Scientist: A loop glutamate, just past a helix, stands out at this site on a DNA-binding Lrp family transcriptional regulator from Pseudochrobactrum.

The target sequence is: MKPVFLQIQCKPGTTYDVAKTLYEREIASELYSTSGEYDLLAKIYIQEGDDIGKFINDNVHDIPHIIRSLTTLTFKAF

The starting antibody Fv is: VH: QVQLVQSGAEVKKPGASVKVSCKASGYTFTIGSIHWVRQAPGQGLEWMGRIIVFINLRKYAPRLQDRVTMTRDTSTSTVYMELSSLRSEDTAVYYCARGRSSREGYWGQGTTVTVSS VL: DVVMTQSPLSLPVTLGQPASISCKSSQSLVFFDRGNALNWFQQRPGQSPRRLIYWASDRSSGVPDRFSGSGSGTDFTLKISRVEAEDVGVYYCMQHLQLPFTFGQGTRLEIK

Here is the predicted structure of the unmutated complex.
């Protein structure tokens, strides 16, 4: 399994509602609030061969109040 | 109509293993997790562990970590819990349950496991 | 592990009267400074547990409004405004902030 990092920007005042929904879906191994242009950082493990784009669309982007997200794939841990 | 249907009752001898199944229907099986909770006769509830179905990520209660294994089969929408090296104190009803905070907490009907010498 | 302590452990109640069950955690259950990761379950005789309350105060679908949850941090309460015969059973609180998830000992509610 490889980690994927997802940064999520939420509508103002909605970050905890979005975080609560992500927590309830239990699809992220770690979830943090962050400063800057994005409001949340999620660590998601995927299996090789999984369509991460489809996974994000089906399991994350249907959550109300998400403005945008940035997915960062990983290749190797050092 | 979310359903979790568990396999039937089991009687086992000490030292054996048991594998209980939990078949899910009425929702997208790969979203969220399945938890296992047991209840010894006349006792309270004990959380055993969970599996996050999509990524096959498992966490077990430390007391059971060396003896419990959880697996899933996405083709049959089924989760399995296997408990090895059974002892008399493992006699309990074993429940599967959908997600810790999902919109409606759904529990299986329970599977009685009796461990007797 | 987070220890969950319920009181009372036995609760005889007259039909139509209110009931109150306390649950205290050994650690704060606050999630992202707002939520409380505490659920309440009801187990009727011979049945599987049923979630009544999640996030300390939210009622599950199909749960009558005579059930309410309150509290924050480490102190939580389940209230039944008017106890009915179908409310007989054992009530458990559970924390889900930290693994392993842990339950209170249970409170047995009976009609006296």
């Amino acid at each position: 399994m490889k980690p994927v990092f997802l940064q999520i920007q939420c509508k103002p005042g909605t970050t905890y509602d979005v975080a609560k929904t992500l927590y309830e879906r239990e699809i992220a191994s770690e979830l943090y609030s962050t400063s800057g242009e994005y409001d949340l950082l999620a660590k998601i493990y995927i299996q090789e061969g999984d369509d991460i784009g489809k996974f994000i669309n089906d399991n994350v982007h249907d959550i109300p109040h998400i403005i945008r997200s940035l997915t960062t794939l990983t290749f190797k841990a050092f | 109509q979310v359903q979790l249907v568990q396999s039937g009752a089991e009687v086992k001898k000490p030292g054996a293993s048991v594998k209980v199944s939990c078949k899910a229907s009425g929702y997208t099986f790969t979203i969220g997790s399945i938890h296992w909770v047991r209840q010894a006769p006349g006792q309270g509830l004990e959380w055993m562990g969970r599996i996050i179905v999509f990524i096959n990520l498992r966490k077990y209660a430390p007391r059971l970590q060396d003896r419990v294994t959880m697996t899933r089969d996405t083709s049959t929408s089924t989760v399995y819990m296997e408990l090895s090296s059974l002892r008399s104190e493992d006699t309990a009803v074993y429940y599967c349950a959908r997600g810790r905070s999902s919109r409606e907490g759904y529990w299986g009907q329970g599977t009685t496991v009796t461990v007797s010498s | 592990d987070v220890v969950m302590t319920q009181s009372p452990l036995s609760l005889p109640v007259t039909l139509g009267q209110p009931a109150s069950i306390s649950c205290k955690s050994s650690q704060s259950l606050v999630f992202f400074d707002r939520g409380n990761a505490l659920n309440w379950f009801q187990q009727r005789p011979g049945q599987s547990p049923r979630r009544l309350i999640y996030w300390a105060s939210d009622r599950s679908s199909g749960v009558p409004d005579r059930f309410s949850g309150s509290g924050s941090g480490t102190d939580f309460t389940l209230k039944i405004s008017r106890v009915e015969a179908e409310d007989v059973g054992v009530y458990y609180c559970m924390q889900h902030l930290q693994l392993p998830f842990t339950f209170g000992q249970g409170t047995r509610l009976e009609i006296k």

With each chain numbered sequentially, how does the antibody meet that glutamate?

Colleague: All structures and outcomes here are computed predictions, not measurements, and real binding may differ. The glutamate, target E26, takes hydrogen bonds from heavy S33 and H35. To one side, heavy F54 rests against target F55. To the other, light F31, F32, R34, W55 and H96 cover the target helix bearing Y16, K20, Y23 and E24.

Scientist: What happens with heavy S33P and light L97I?

Colleague: The pair is predicted to be neutral. In CDR-H1, proline lacks serine's hydroxyl and trades the hydrogen bond to target E26 for packing against R25 and E26. In CDR-L3, the isoleucine's backbone bonds to target Y23, which leucine only grazes. Gains and losses may cancel, and the starting design stays.

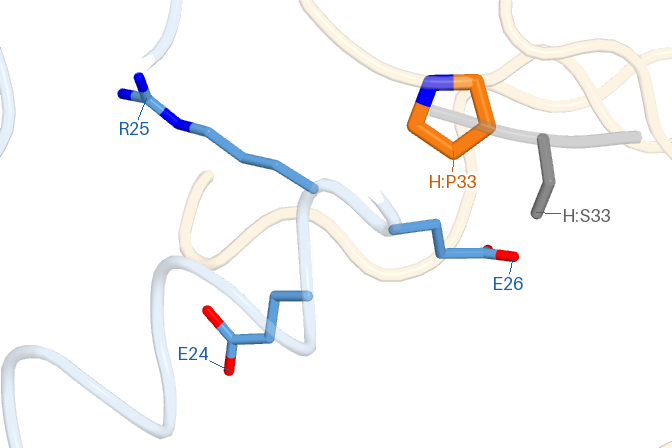
Heavy S33P beside target E24, R25 and E26, with the old side chain gray, the new one orange and target residues blue. Only one of the repeated predictions is pictured each time, with dashes for its possible hydrogen bonds; the description keeps to bonds found in a majority of the models.

Scientist: And heavy I31K with heavy N56G?

Colleague: These are expected to help, and the mutant becomes the best design so far. Heavy 31, in CDR-H1, stays at the fringe of target N59 and now also D58. Heavy 56, in CDR-H2, shifts its faint contact from target Q47 to M1, while heavy I52 loses its packing against E26. The contacts don't explain the gain.

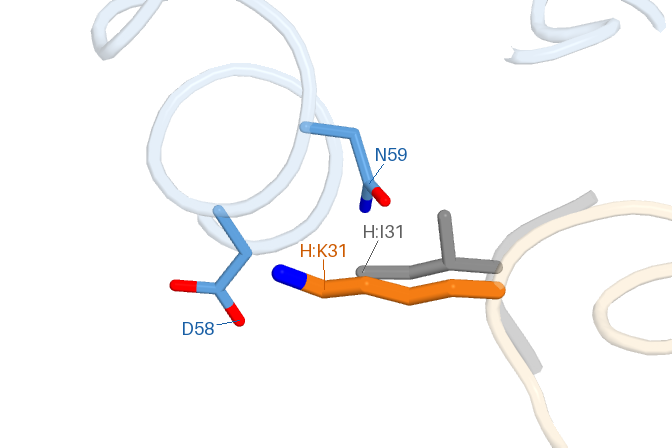
Heavy I31K near target D58 and N59.

Scientist: What about heavy H35N and light L97Y?

Colleague: The prediction is neutral, so neither is kept. The shorter asparagine loses histidine's hydrogen bond to target E26, and tyrosine is as marginal to target Y23 as leucine. That histidine bond seems dispensable here.

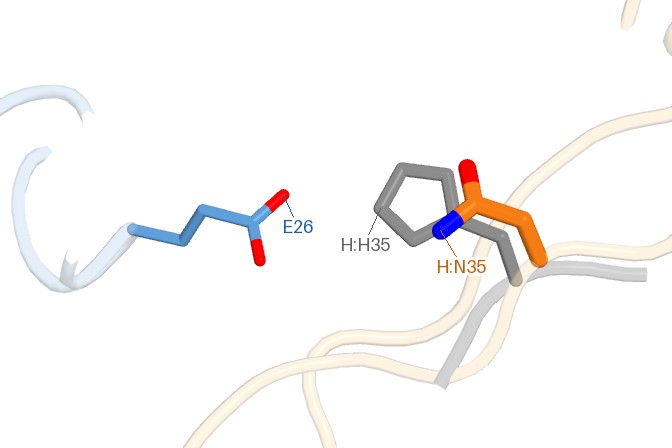
Heavy H35N with target E26.

Scientist: How do heavy R100F and light A37L fare?

Colleague: They are predicted to be neutral and are not carried forward. In CDR-H3, arginine lies against target Y23 and E26, whereas phenylalanine only brushes E26. The larger leucine in CDR-L1 reaches Y23, but light H96 loses packing and a hydrogen bond there, so the contacts may simply be redistributed.

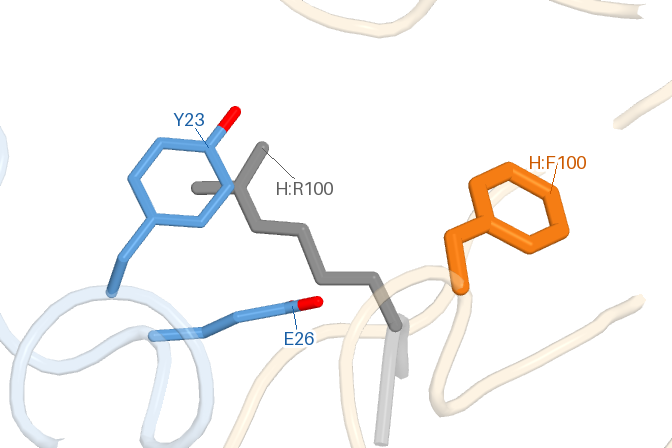
Heavy R100F beside target Y23 and E26.

Scientist: And heavy R100L with light G35I?

Colleague: That combination is expected to hurt and is dropped. Leucine keeps none of arginine's hold on target Y23 and E26. Isoleucine in CDR-L1 gains packing against target Y16 and K20, but light F31 comes away from A19 and K20, perhaps displaced by the added bulk.

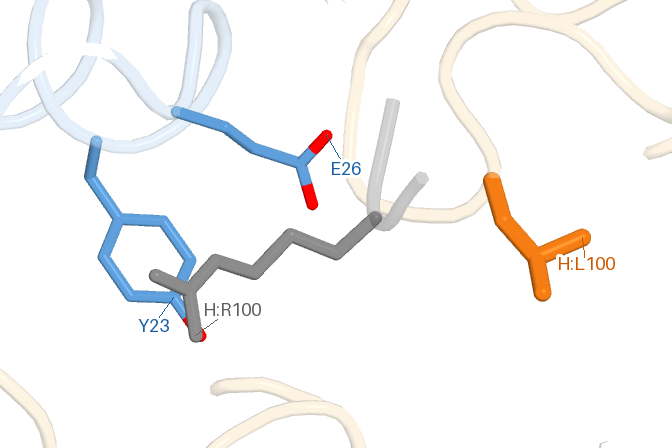
Heavy R100L beside target Y23 and E26.

Scientist: What do heavy F54R and R100G do?

Colleague: They are predicted to be beneficial, giving a new best design so far. Arginine in CDR-H2 still lies against target F55 and adds a hydrogen bond to the Y45 backbone. Glycine replaces side-chain packing with a backbone hydrogen bond to target E26, and heavy I55 gains contact with M1 and Q47. These gains may outweigh the loss of heavy H35's bond to E26.

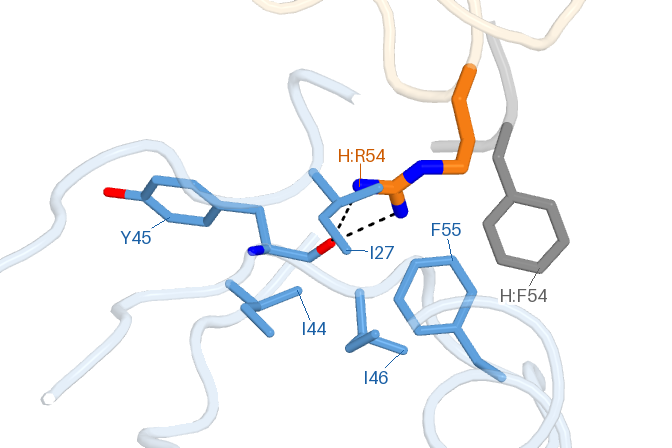
Heavy F54R among target I27, Y45, I46 and F55.

Scientist: From there, what about heavy R54F, I55S and G100M?

Colleague: This mutant is expected to help and becomes the best design so far. Phenylalanine gives up the bond to target Y45 but nestles against I46, D50 and F55, a partly hydrophobic patch that plausibly suits a ring. Serine sheds isoleucine's packing against target M1 and Q47, keeps Y45, and bonds to Q47 through its backbone. Methionine preserves the backbone bond to target E26. Heavy H35 also regains E26, and heavy K31 meets N59. No substitution can take sole credit.

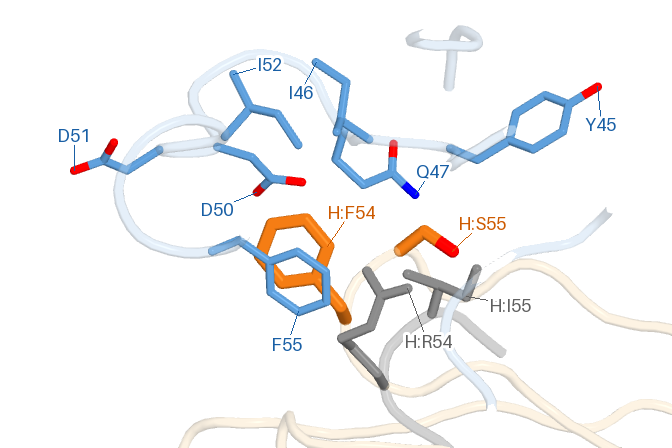
Heavy R54F and I55S with target Y45, I46, Q47, D50 and F55.

Scientist: How about heavy I52M, F54Y and S55L?

Colleague: They are predicted to be strongly deleterious and are not kept. All these CDR-H2 residues now lean on target F55. Methionine retains I27, but tyrosine loses I46 and D50, and leucine loses Y45 and the Q47 bond. Heavy M100's backbone bond to target E26 also goes, and a new salt bridge from heavy R50 to E26 apparently cannot compensate.

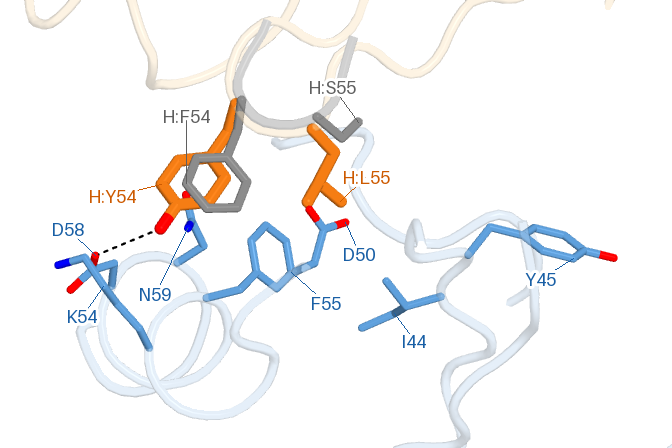
Heavy F54Y and S55L near target Y45, D50 and F55, with the old binder superimposed on the new pose.

Scientist: And heavy I52Y with S101R?

Colleague: The pair is expected to hurt, so it is set aside. Tyrosine exchanges target I27 for E26, S29 and a bond to the A28 backbone. Arginine in CDR-H3 touches target Y23 and E26 but lacks serine's hydrogen bonds to E26, and heavy S33 and M100 lose theirs too. A small hydroxyl side chain probably fits better beside this glutamate, despite arginine's complementary charge.

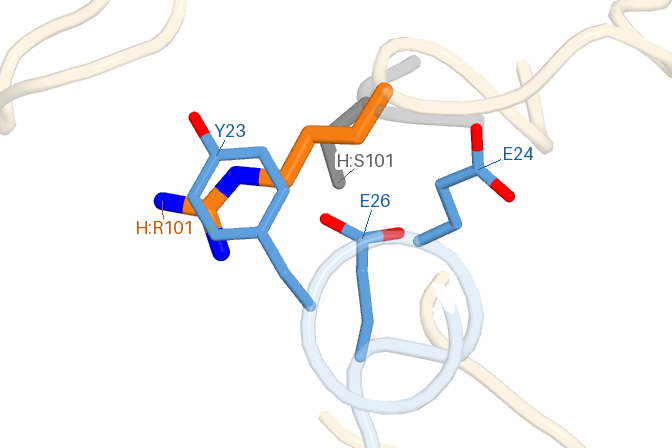
Heavy S101R beside target Y23, E24 and E26.

Scientist: What comes of heavy F54H, heavy S55L and light F32S?

Colleague: A strongly deleterious effect is predicted, and none is retained. Histidine holds target F55 but not I46 or D50, while leucine keeps the Q47 bond but loses Y45. In CDR-L1, serine reaches only target Y16, where phenylalanine also covers T15 and S33. Thinner packing on both flanks is a likely cause.

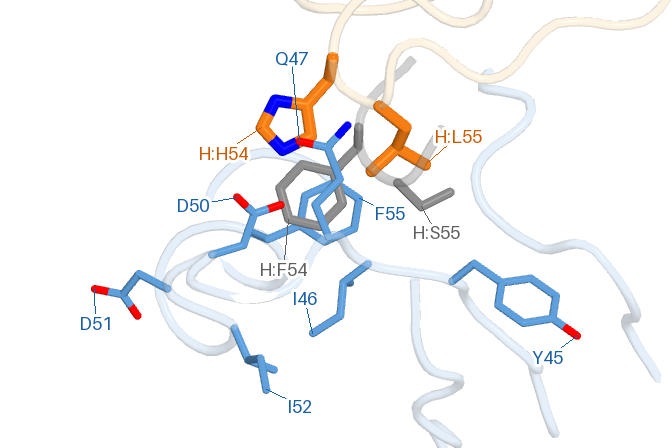
Heavy S55L and F54H with target Y45, I46, Q47, D50 and F55.

Scientist: What about light R34W, G35L and H96W?

Colleague: They are expected to hurt badly and are discarded. In CDR-L1, W34 scarcely reaches target Y16, against which arginine rests. Leucine gains target K20, while light F31 loses Y16 and K20. In CDR-L3, W96 lies against target Y23 and keeps the backbone bond, but histidine's side-chain bond disappears. The extra bulk seems to disturb the fit along the helix.

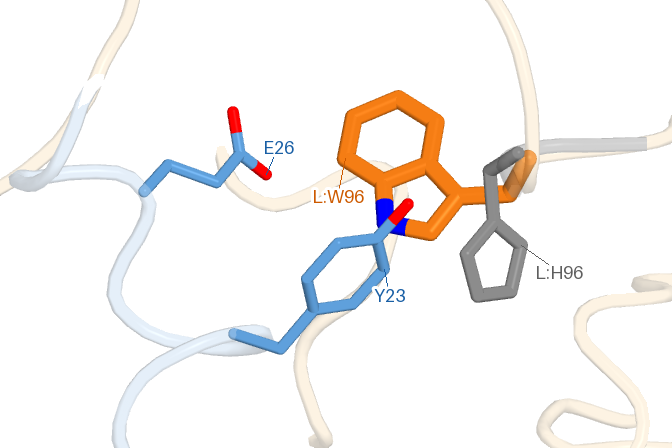
Light H96W near target Y23 and E26.

Scientist: And heavy F54L with light R34I and W55M?

Colleague: This mutant is predicted to be highly deleterious, leaving the best design so far unchanged. Leucine keeps only target F55 from phenylalanine's patch. In CDR-L2, methionine retains target Y23 but loses tryptophan's packing against K20 and E24 and its E24 hydrogen bond. Isoleucine adds target K20 to Y16, and light Y54 bonds to E24, but these apparently cannot replace the broad aromatic surfaces.

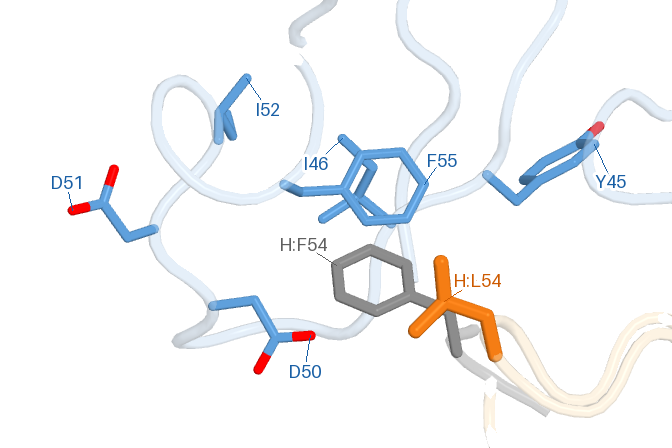
Heavy F54L among target I46, D50 and F55.

Scientist: How do heavy F54Y, M100G and R103K compare?

Colleague: They are expected to hurt greatly and are not kept. Tyrosine retains target I46 and F55 and adds hydrogen bonds to Q47 and D50. Glycine keeps the backbone bond to E26, and lysine in CDR-H3 loses only a faint touch on E24. The cost may lie nearby: heavy K31 leaves target N59, heavy I52 leaves I27, and heavy S33 switches its bond from E26's backbone to its side chain.

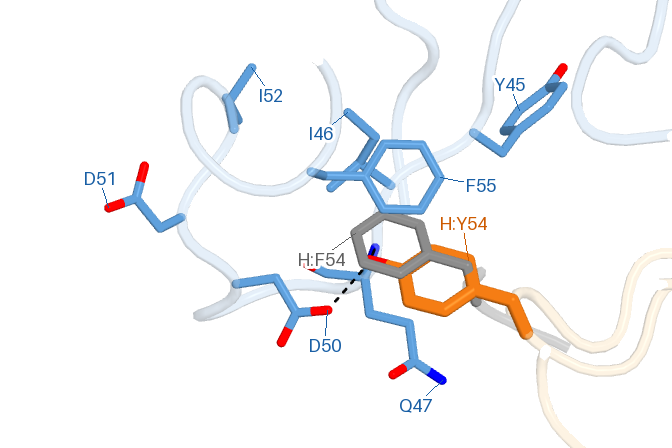
Heavy F54Y with target I46, Q47, D50 and F55.

Scientist: What about heavy G32N, F54R and G56N?

Colleague: The prediction is strongly deleterious, so they are dropped. Arginine contacts only target F55, without its earlier Y45 bond. Both glycines have just glancing contacts, and the asparagines have less. Heavy K31, S33 and I52 lose their hold on target N59, the E26 backbone and I27. Since R54 also appears in a favorable mutant, its surroundings probably matter, perhaps including the backbone freedom glycine allows.

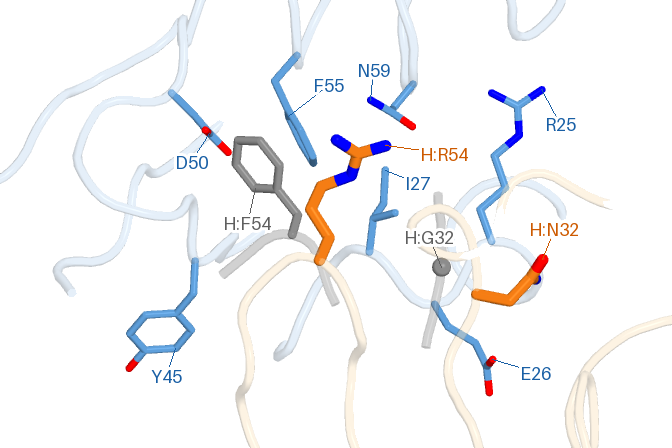
Heavy F54R and G32N near target E26, I27, D50 and F55.

Scientist: And heavy F54Y with G99L?

Colleague: That pair is predicted to be deleterious and is not adopted. Tyrosine again bonds to target Q47 and D50, and again heavy K31, S33 and I52 lose those same contacts. Leucine in CDR-H3 makes no lasting contact, where glycine skims target E26. Accommodating the hydroxyl may shift the neighboring loops.

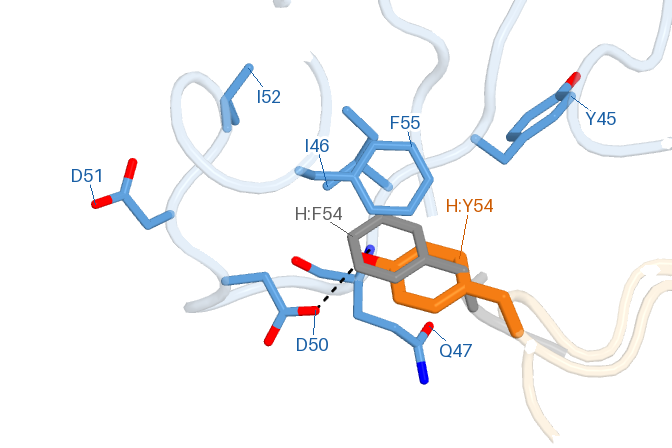
Heavy F54Y among target I46, Q47, D50 and F55.

Scientist: What happens with heavy G56Q, G99D and S101G?

Colleague: They are expected to hurt, and none is kept. Glutamine stays peripheral, near target M1 and Q47. Aspartate puts a negative charge close to target E26, while glycine loses serine's hydrogen bonds to E26 and its packing against Y23. Repulsion and lost bonding could both contribute.

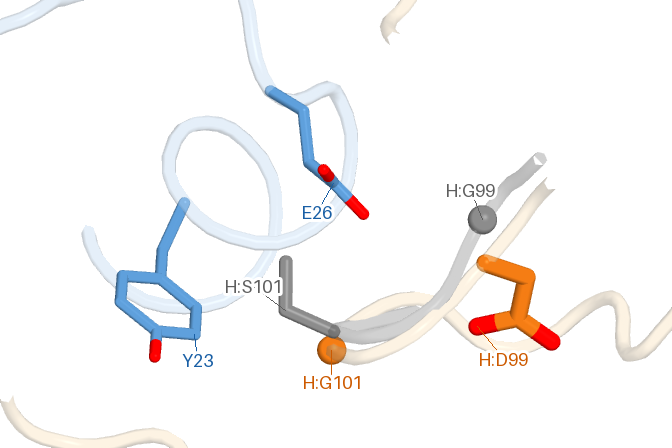
Heavy S101G and G99D beside target Y23 and E26.

Scientist: And heavy F54I with light W55S?

Colleague: These are predicted to be severely deleterious and are left out. Isoleucine touches target F55 but misses I46 and D50. Serine offers a hydrogen bond to target K20, seemingly a poor exchange for tryptophan's E24 bond and its coverage of K20, Y23 and E24.

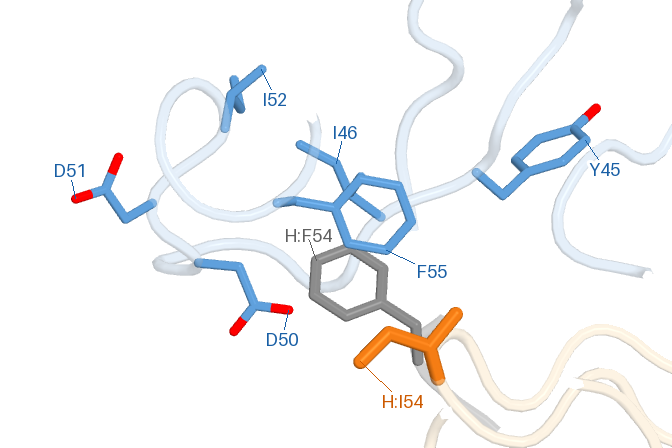
Heavy F54I with target I46, D50 and F55.

Scientist: Which mutant ranks highest overall?

Colleague: The one carrying heavy I31K, I55S, N56G and R100M relative to the start, with the light chain unchanged. It is predicted to be far better than the starting design, with a confidently modelled interface.

Its sequence is: VH: QVQLVQSGAEVKKPGASVKVSCKASGYTFTKGSIHWVRQAPGQGLEWMGRIIVFSGLRKYAPRLQDRVTMTRDTSTSTVYMELSSLRSEDTAVYYCARGMSSREGYWGQGTTVTVSS VL: DVVMTQSPLSLPVTLGQPASISCKSSQSLVFFDRGNALNWFQQRPGQSPRRLIYWASDRSSGVPDRFSGSGSGTDFTLKISRVEAEDVGVYYCMQHLQLPFTFGQGTRLEIK

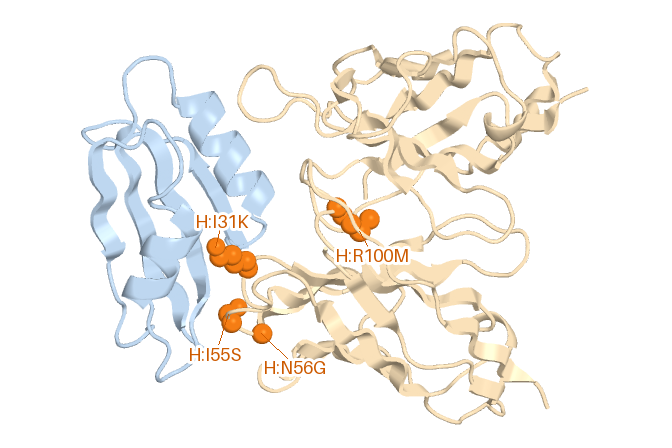
The whole final complex, with the target pale blue, the binder pale orange and side chains that differ from the start as orange spheres.

Scientist: So what does this target want from a binder?

Colleague: The substitutions come in groups, so individual preferences are inferences. Around target E26, the predictions favor hydrogen bonds from small serines at heavy 33 and 101 and from the backbone of heavy 100. Against target I46, D50 and F55 they favor phenylalanine at heavy 54, flanked by heavy I52 on I27 and a small heavy S55 by Y45 and Q47. Along the target helix they favor aromatic light F31, F32 and W55, with light H96 bonding to Y23.

They disfavor aspartate or leucine at heavy 99, bulk at light 35, and smaller replacements for light W55. They also weigh against new hydrogen bonds, such as those from tyrosine at heavy 54, when neighboring contacts are lost in exchange.